The target is neocarzinostatin.

Target sequence: MQRNSVRALCVLGGATAVATALAFPQIAAASPSPSISATPSTGLTDGTVVTATVNGFTAGGTVQVSECAIPSAGLIVCDKSQVARITTDATGSASTTVTARKSFTGYTLDGTQWGPVDCPTVPGGCLIGAVDQPVTVHVGVPISFQ

Starting binder: SIYYYGKSIKELFKYIEKLLKEKNRPIKIRFIGKPEKIRSLLEFMLRNYFGKNVIILDDDDDVDDDDVVYVDLDNFQ

Computed backbone of the complex, before any changes:
């Protein structure tokens, strides 16, 4: 699978063996690893609307996006009250909004209520996370509050 | 070097906490195995939870293998 770009360029026909070198793939790995970004991600206040963009997921797949935190070793908890459910486009990408909360009730990934999260005091702060459905991939991006 | 074969994120984090107490220096981690499906979450969680106490190595990093923990992603659920 390749990306093309560039350079449609044309190599002048002759000047090169290029007329016959069009067979060389420019990029062997066009599919990026799954990722997420958030804008804005710093300087947030309670209730700031953040645009979350995911990339590199299965095209046409379902992704859930929510605010999460890591309150203790190996434990990630997420806010269930504002889960965005989105479908990725043909490139495996999508954008949605998440209302960032400075505190929320956290739930483990299996849906069990864990307890209150206070983003300013949790280790590493809070993050915007995304998972595909059925779950095979988890990604996250940090956010920080004033 | 150490090869870690645990199945869960919680077990990995507890193991790293144990190593940090024993070694009193940053732990270098290299992921092996195929599934990138949890790699970005693990990297994000490790960096956010352990900070500078964990150094995640890229495939191309040139380091002495004697102090690297290899985490086999094929074992994770």
């Amino acid at each position: 699978m390749q990306r093309n770009s560039v350079r449609a360029l044309c190599v002048l026909g002759g000047a090169t063996a290029v007329a016959t070198a069009l067979a060389f793939p420019q990029i062997a790995a066009a599919s990026p690893s799954p990722s997420i970004s958030a804008t804005p991600s710093t300087g947030l206040t309670d209730g700031t609307v953040v645009t979350a963009t995911v990339n590199g997921f299965t095209a046409g797949g379902t992704v859930q996006v929510s605010e999460c935190a890591i309150p203790s070793a190996g434990l990630i908890v997420c806010d269930k009250s504002q889960v965005a459910r989105i479908t990725t486009d043909a490139t495996g990408s999508a954008s949605t909004t998440v209302t960032a909360r400075k505190s929320f009730t956290g739930y483990t990934l299996d849906g069990t209520q864990w307890g209150p999260v206070d983003c300013p005091t949790v280790p590493g702060g809070c993050l915007i996370g995304a998972v595909d459905q059925p779950v095979t991939v988890h990604v996250g991006v940090p956010i920080s509050f004033q | 070097s150490i090869y870690y074969y645990g199945k869960s994120i919680k077990e990995l984090f507890k193991y790293i906490e144990k190593l940090l107490k024993e070694k009193n220096r940053p732990i270098k981690i290299r992921f092996i195995g195929k599934p990138e499906k949890i790699r970005s979450l693990l990297e994000f969680m490790l960096r956010n939870y352990f900070g500078k106490n964990v150094i995640i190595l890229d495939d191309d990093d040139d380091v002495d293998d004697d102090d690297v923990v290899y985490v086999d992603l094929d074992n994770f659920q």

All structures and binding effects here are computed predictions, and none is an experimental measurement.

## Round 1: I9K

We begin with I9K, in the binder's first helix, and predicted affinity increases greatly. Isoleucine and lysine both rest against G74 in a target loop, so the contacts don't explain the gain. Perhaps a long, flexible side chain with a charged tip suits this spot. The variant becomes the parent, the design we build on and compare against.

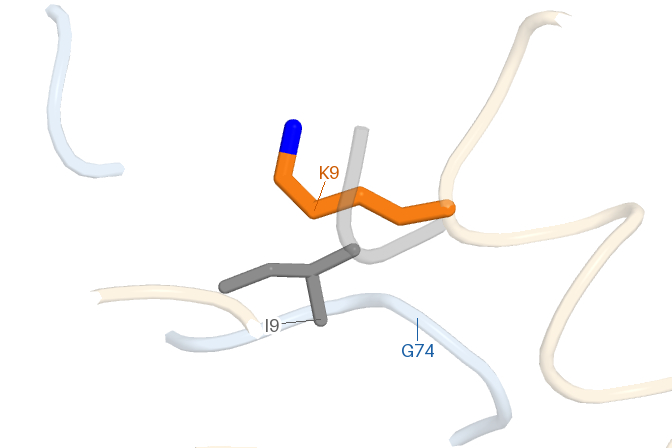
I9K beside target G74, with the old side chain in gray, the new one in orange and target residues in blue. These views use one predicted model apiece and draw its polar contacts as dashes; the text follows the consensus of the predictions, so the two can differ.

## Round 2: D62V

D62V, in a binder loop, leaves predicted affinity essentially unchanged. Neither aspartate nor valine makes lasting contact with the target, which probably explains why the lost charge matters so little. The parent keeps D62.

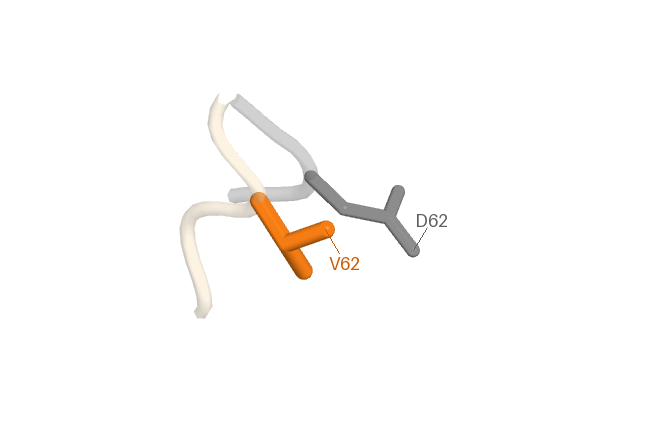
D62V, with the old binder overlaid on the new pose and no target residue near enough to draw.

## Round 3: N48I

With N48I, in the binder's second helix, predicted affinity increases sharply. Asparagine touches only target L127, while isoleucine also reaches I70 and G124. Replacing a polar amide with a branched hydrocarbon likely lets the binder bury more of this greasy patch. We carry I48 forward with K9.

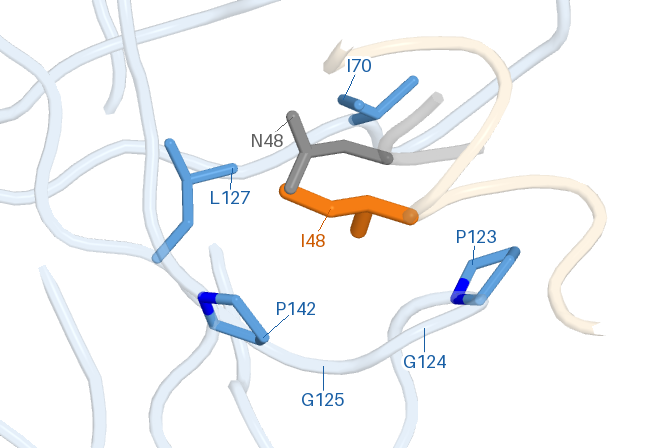
N48I among target I70, P123, G124, G125, L127 and P142.

## Round 4: K9I

K9I restores the original residue, and predicted affinity decreases sharply. The contact with target G74 persists. Elsewhere, binder I48 picks up target P142, while binder K37 loses its backbone hydrogen bond with target T136. Lysine's advantage thus survives the change at position 48, and K9 stays.

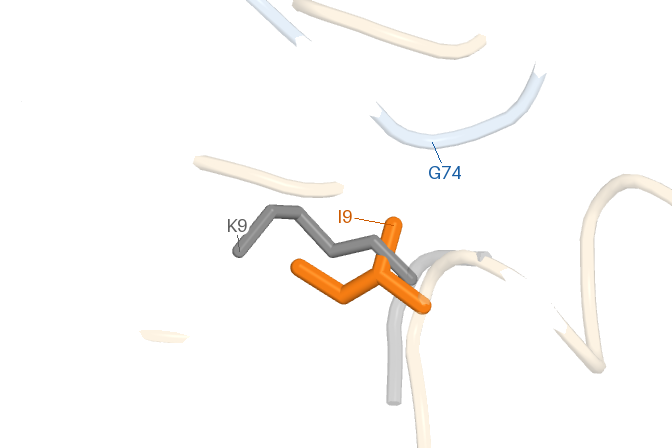
K9I next to target G74.

## Round 5: N75S

Predicted affinity decreases with N75S, in a loop near the binder's C-terminus. Neither side chain holds on to the target, so the effect is presumably indirect. Binder K37 loses touch with target T136, hydrogen bond included, and binder I48 trades G124 for P142, while binder L41 gains target L109. We keep N75.

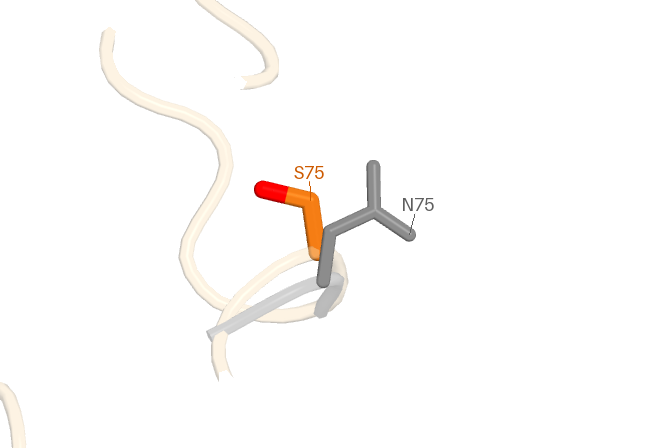
N75S, with the old binder superimposed on the new pose and no target residue within drawing range.

## Round 6: E17P

E17P, in the first helix, brings a large decrease in predicted affinity. Glutamate only grazes target A73; with proline even that is gone, and the binder sits differently. Proline lacks the backbone NH that a helix uses for hydrogen bonding, so a distorted helix is a likelier cause than the lost contact. E17 remains.

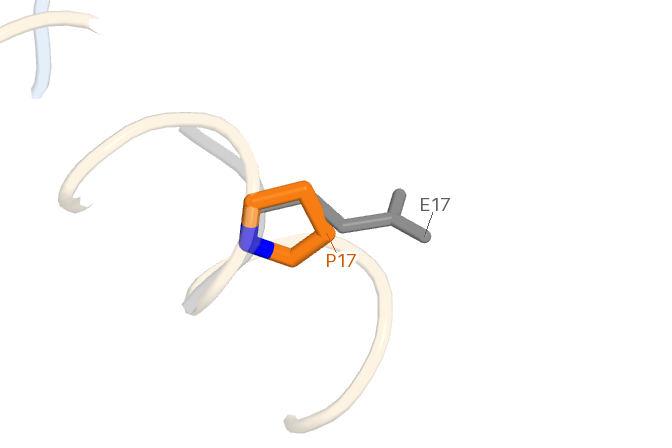
E17P, with the old binder overlaid on the new pose and no target residue close enough to show.

## Round 7: Y49V

For Y49V, in the second helix, predicted affinity decreases steeply. Tyrosine lies against target I70, S72, A73 and P123 and hydrogen-bonds to the backbone of A73. Valine keeps none of this, and the binding pose changes. It is probably too short to span these loops, and its side chain cannot hydrogen-bond. We retain Y49.

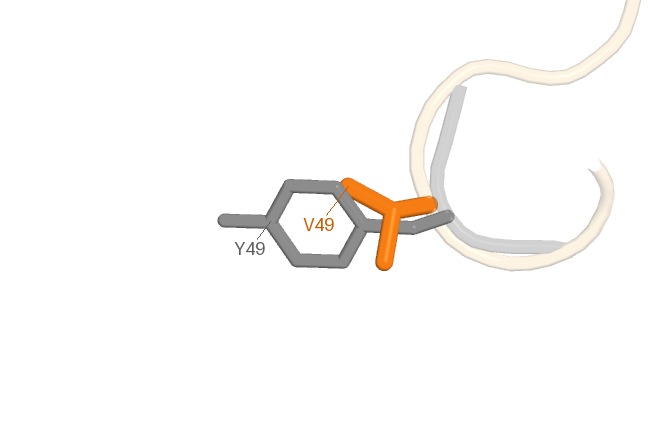
Y49V, with the old binder laid over the new pose and no target residue near enough to appear.

## Round 8: L41Y

Next is L41Y, also in the second helix, and predicted affinity decreases greatly. The parent's leucine nestles against target I76 and H138. The tyrosine variant cannot be placed reliably, so its contacts are unknown, but the larger ring may simply not fit. Leucine stays.

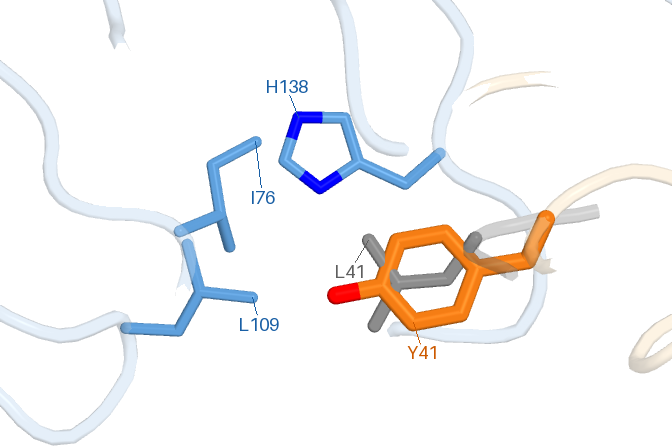
L41Y with target I76, L109 and H138.

## Round 9: M45L

One helical turn along, M45L causes a steep decrease in predicted affinity. Methionine lies along target I70, G74, L75 and I76, whereas the leucine variant has no dependable placement. Both residues are hydrophobic, which suggests that shape matters: a slender, flexible chain may follow this loop where a branched one cannot. We keep M45.

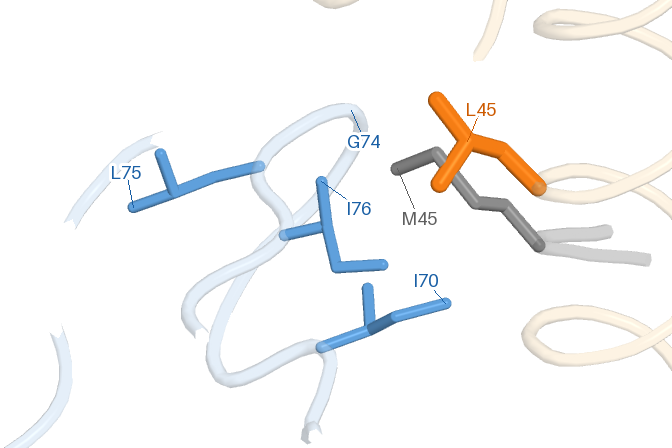
M45L with target I70, G74, L75 and I76.

## Round 10: K9H

When we try K9H, predicted affinity decreases substantially. Lysine sits against target G74, but with histidine the binder's position is uncertain. Like isoleucine, histidine is shorter, stiffer and usually uncharged, so reach, flexibility or charge could underlie the preference. K9 is retained.

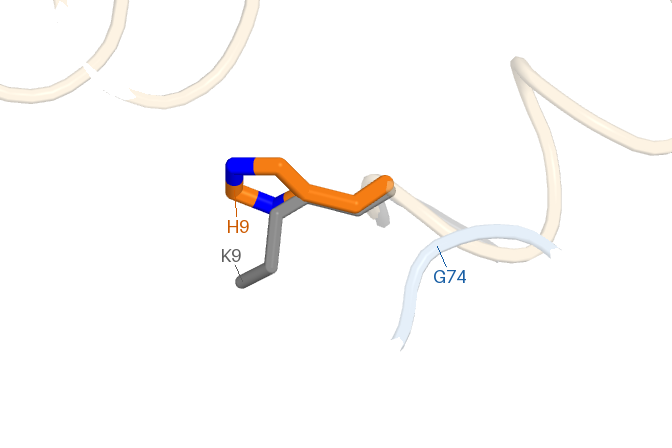
K9H near target G74, with the variant laid onto the parent's pose.

## Round 11: S40T

Predicted affinity decreases for S40T, in the second helix. Threonine preserves serine's hydrogen bond to the backbone of target H138 but loses the close fit against V137 and H138. The backbone bond between binder K37 and target T136 also goes. The extra methyl may nudge the helix away from this stretch of the target. Serine stays.

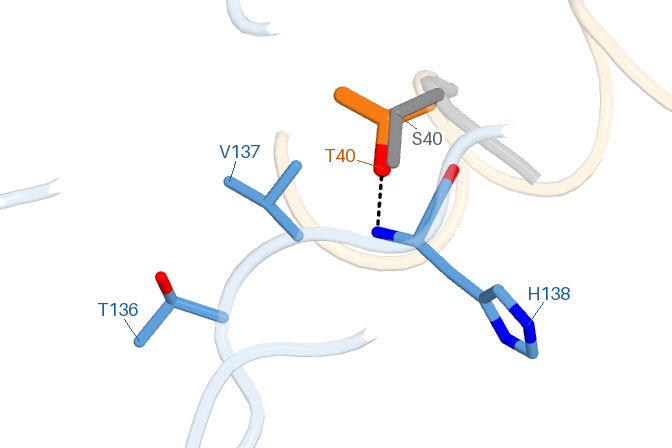
S40T beside target T136, V137 and H138.

## Round 12: F44Y

F44Y, in the same helix, decreases predicted affinity. Both rings cover target I76, L127, H138, V139 and G140, but binder K37 again loses its backbone bond with T136. Burying a hydroxyl with no evident partner on this largely nonpolar surface may be the cost. The parent keeps F44.

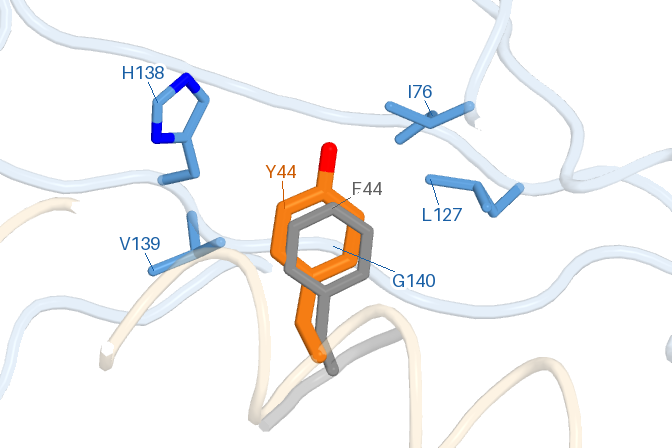
F44Y against target I76, L127, H138, V139 and G140.

## Round 13: K37E

K37E reverses a charge in the second helix, and predicted affinity increases. Glutamate, like lysine, touches target V135 and T136 and keeps the backbone bond with T136. Binder I48 gains target P142, but it also does so in some poorer variants, so the contacts offer no clear explanation. One possibility is that a negative charge stabilizes the start of the helix. E37 joins K9 and I48 in the parent.

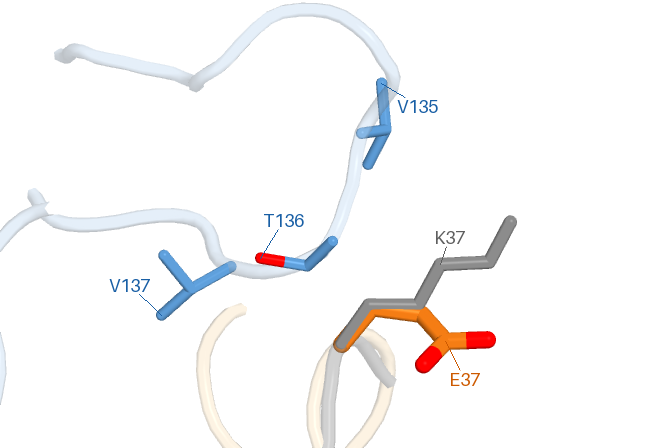
K37E alongside target V135, T136 and V137.

## Round 14: D62V

On this new parent, D62V makes no appreciable difference to predicted affinity. As before, the loop position stays clear of the target with either side chain. We leave D62 in place.

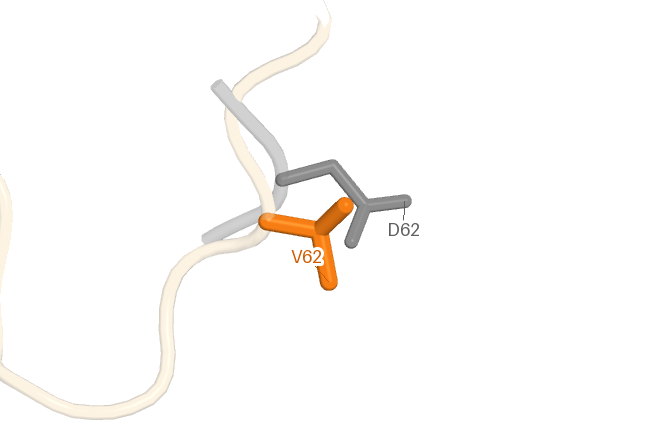
D62V, with no target residue close enough to draw.

## Round 15: K10E

With K10E, in the first helix, predicted affinity holds about level. Either residue just brushes target A73 and G74. Binder K14 loses target A73, binder L41 loses I76, and binder E37 loses its backbone bond with T136. Losing that bond therefore need not be costly, so we should be wary of blaming it for earlier decreases. K10 stays.

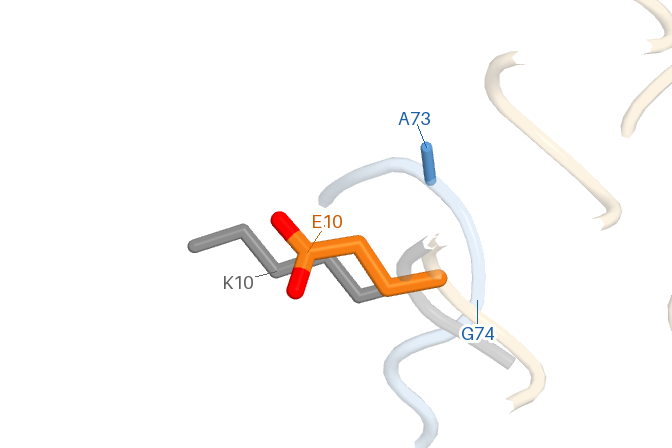
K10E near target A73 and G74.

## Round 16: K9I

We return to K9I, now with E37 present, and predicted affinity decreases by a wide margin. Isoleucine still meets target G74. However, binder S40 fits less closely against target H138, binder L41 leaves I76, and the backbone bond from E37 to T136 disappears. Position 9 may influence how the second helix sits, though the mechanism is unclear. We keep lysine.

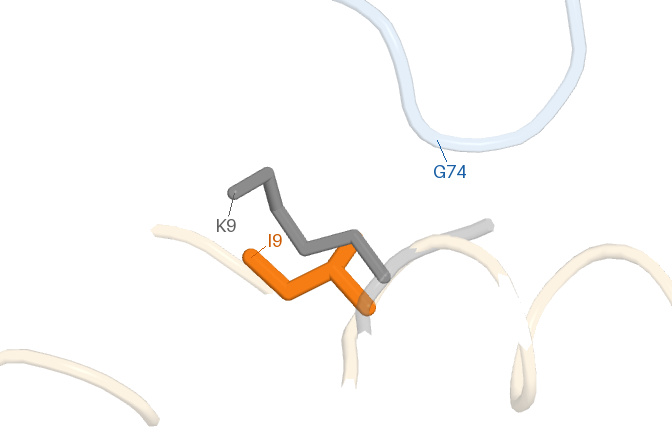
K9I beside target G74.

## Round 17: F13V

F13V, in the first helix, produces a large decrease in predicted affinity. Phenylalanine covers target A73 and G74, while the valine variant settles into no trustworthy arrangement. These small target residues leave the loop backbone exposed, and a broad ring probably covers it better than a short branch. F13 remains.

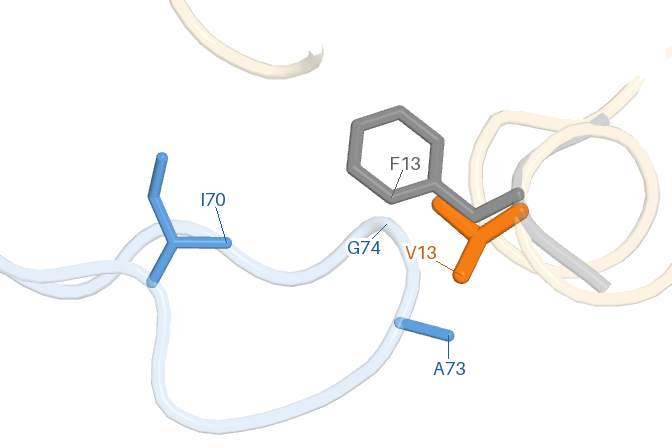
F13V near target I70, A73 and G74, with the variant overlaid on the parent's pose.

## The resulting design

The best design carries I9K, N48I and K37E. Its interface is modelled with confidence, and its predicted affinity is far above that of the starting binder.

Final binder: SIYYYGKSKKELFKYIEKLLKEKNRPIKIRFIGKPEEIRSLLEFMLRIYFGKNVIILDDDDDVDDDDVVYVDLDNFQ

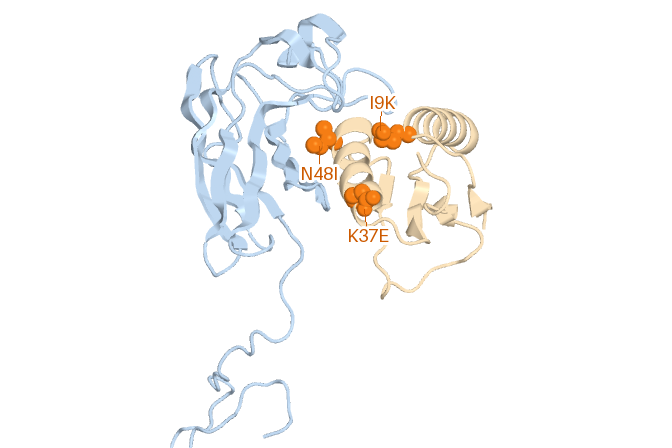
The whole final complex, with the target in pale blue, the binder in pale orange and the side chains that differ from the start as orange spheres.

## What this target asks of a binder

The predictions favor a closely fitted, mostly nonpolar face on the binder's second helix. That means leucine at 41 against target I76 and H138, phenylalanine at 44 over I76, L127 and H138 to G140, flexible methionine at 45 along the I70 to I76 loop, and hydrophobic isoleucine at 48 against I70, G124, L127 and P142. Flanking this core, the binder's small S40 and long, aromatic Y49 hydrogen-bond to the target backbone at H138 and A73, respectively. At binder position 37, beside target V135 and T136, glutamate is preferred to lysine.

On the first helix, the predictions favor an aromatic ring at 13 over target A73 and G74, and lysine at 9 beside G74. Positions 10 and 62 tolerate the substitutions tried, but distance from the target is no guarantee of tolerance, as N75S shows.

The predictions argue against proline in the first helix, isoleucine or histidine at 9, valine at 13 or 49, and a bulky ring at 41. Even conservative substitutions at 40, 44 and 45 lower predicted affinity, which suggests that this target selects for side-chain shape as well as hydrophobicity.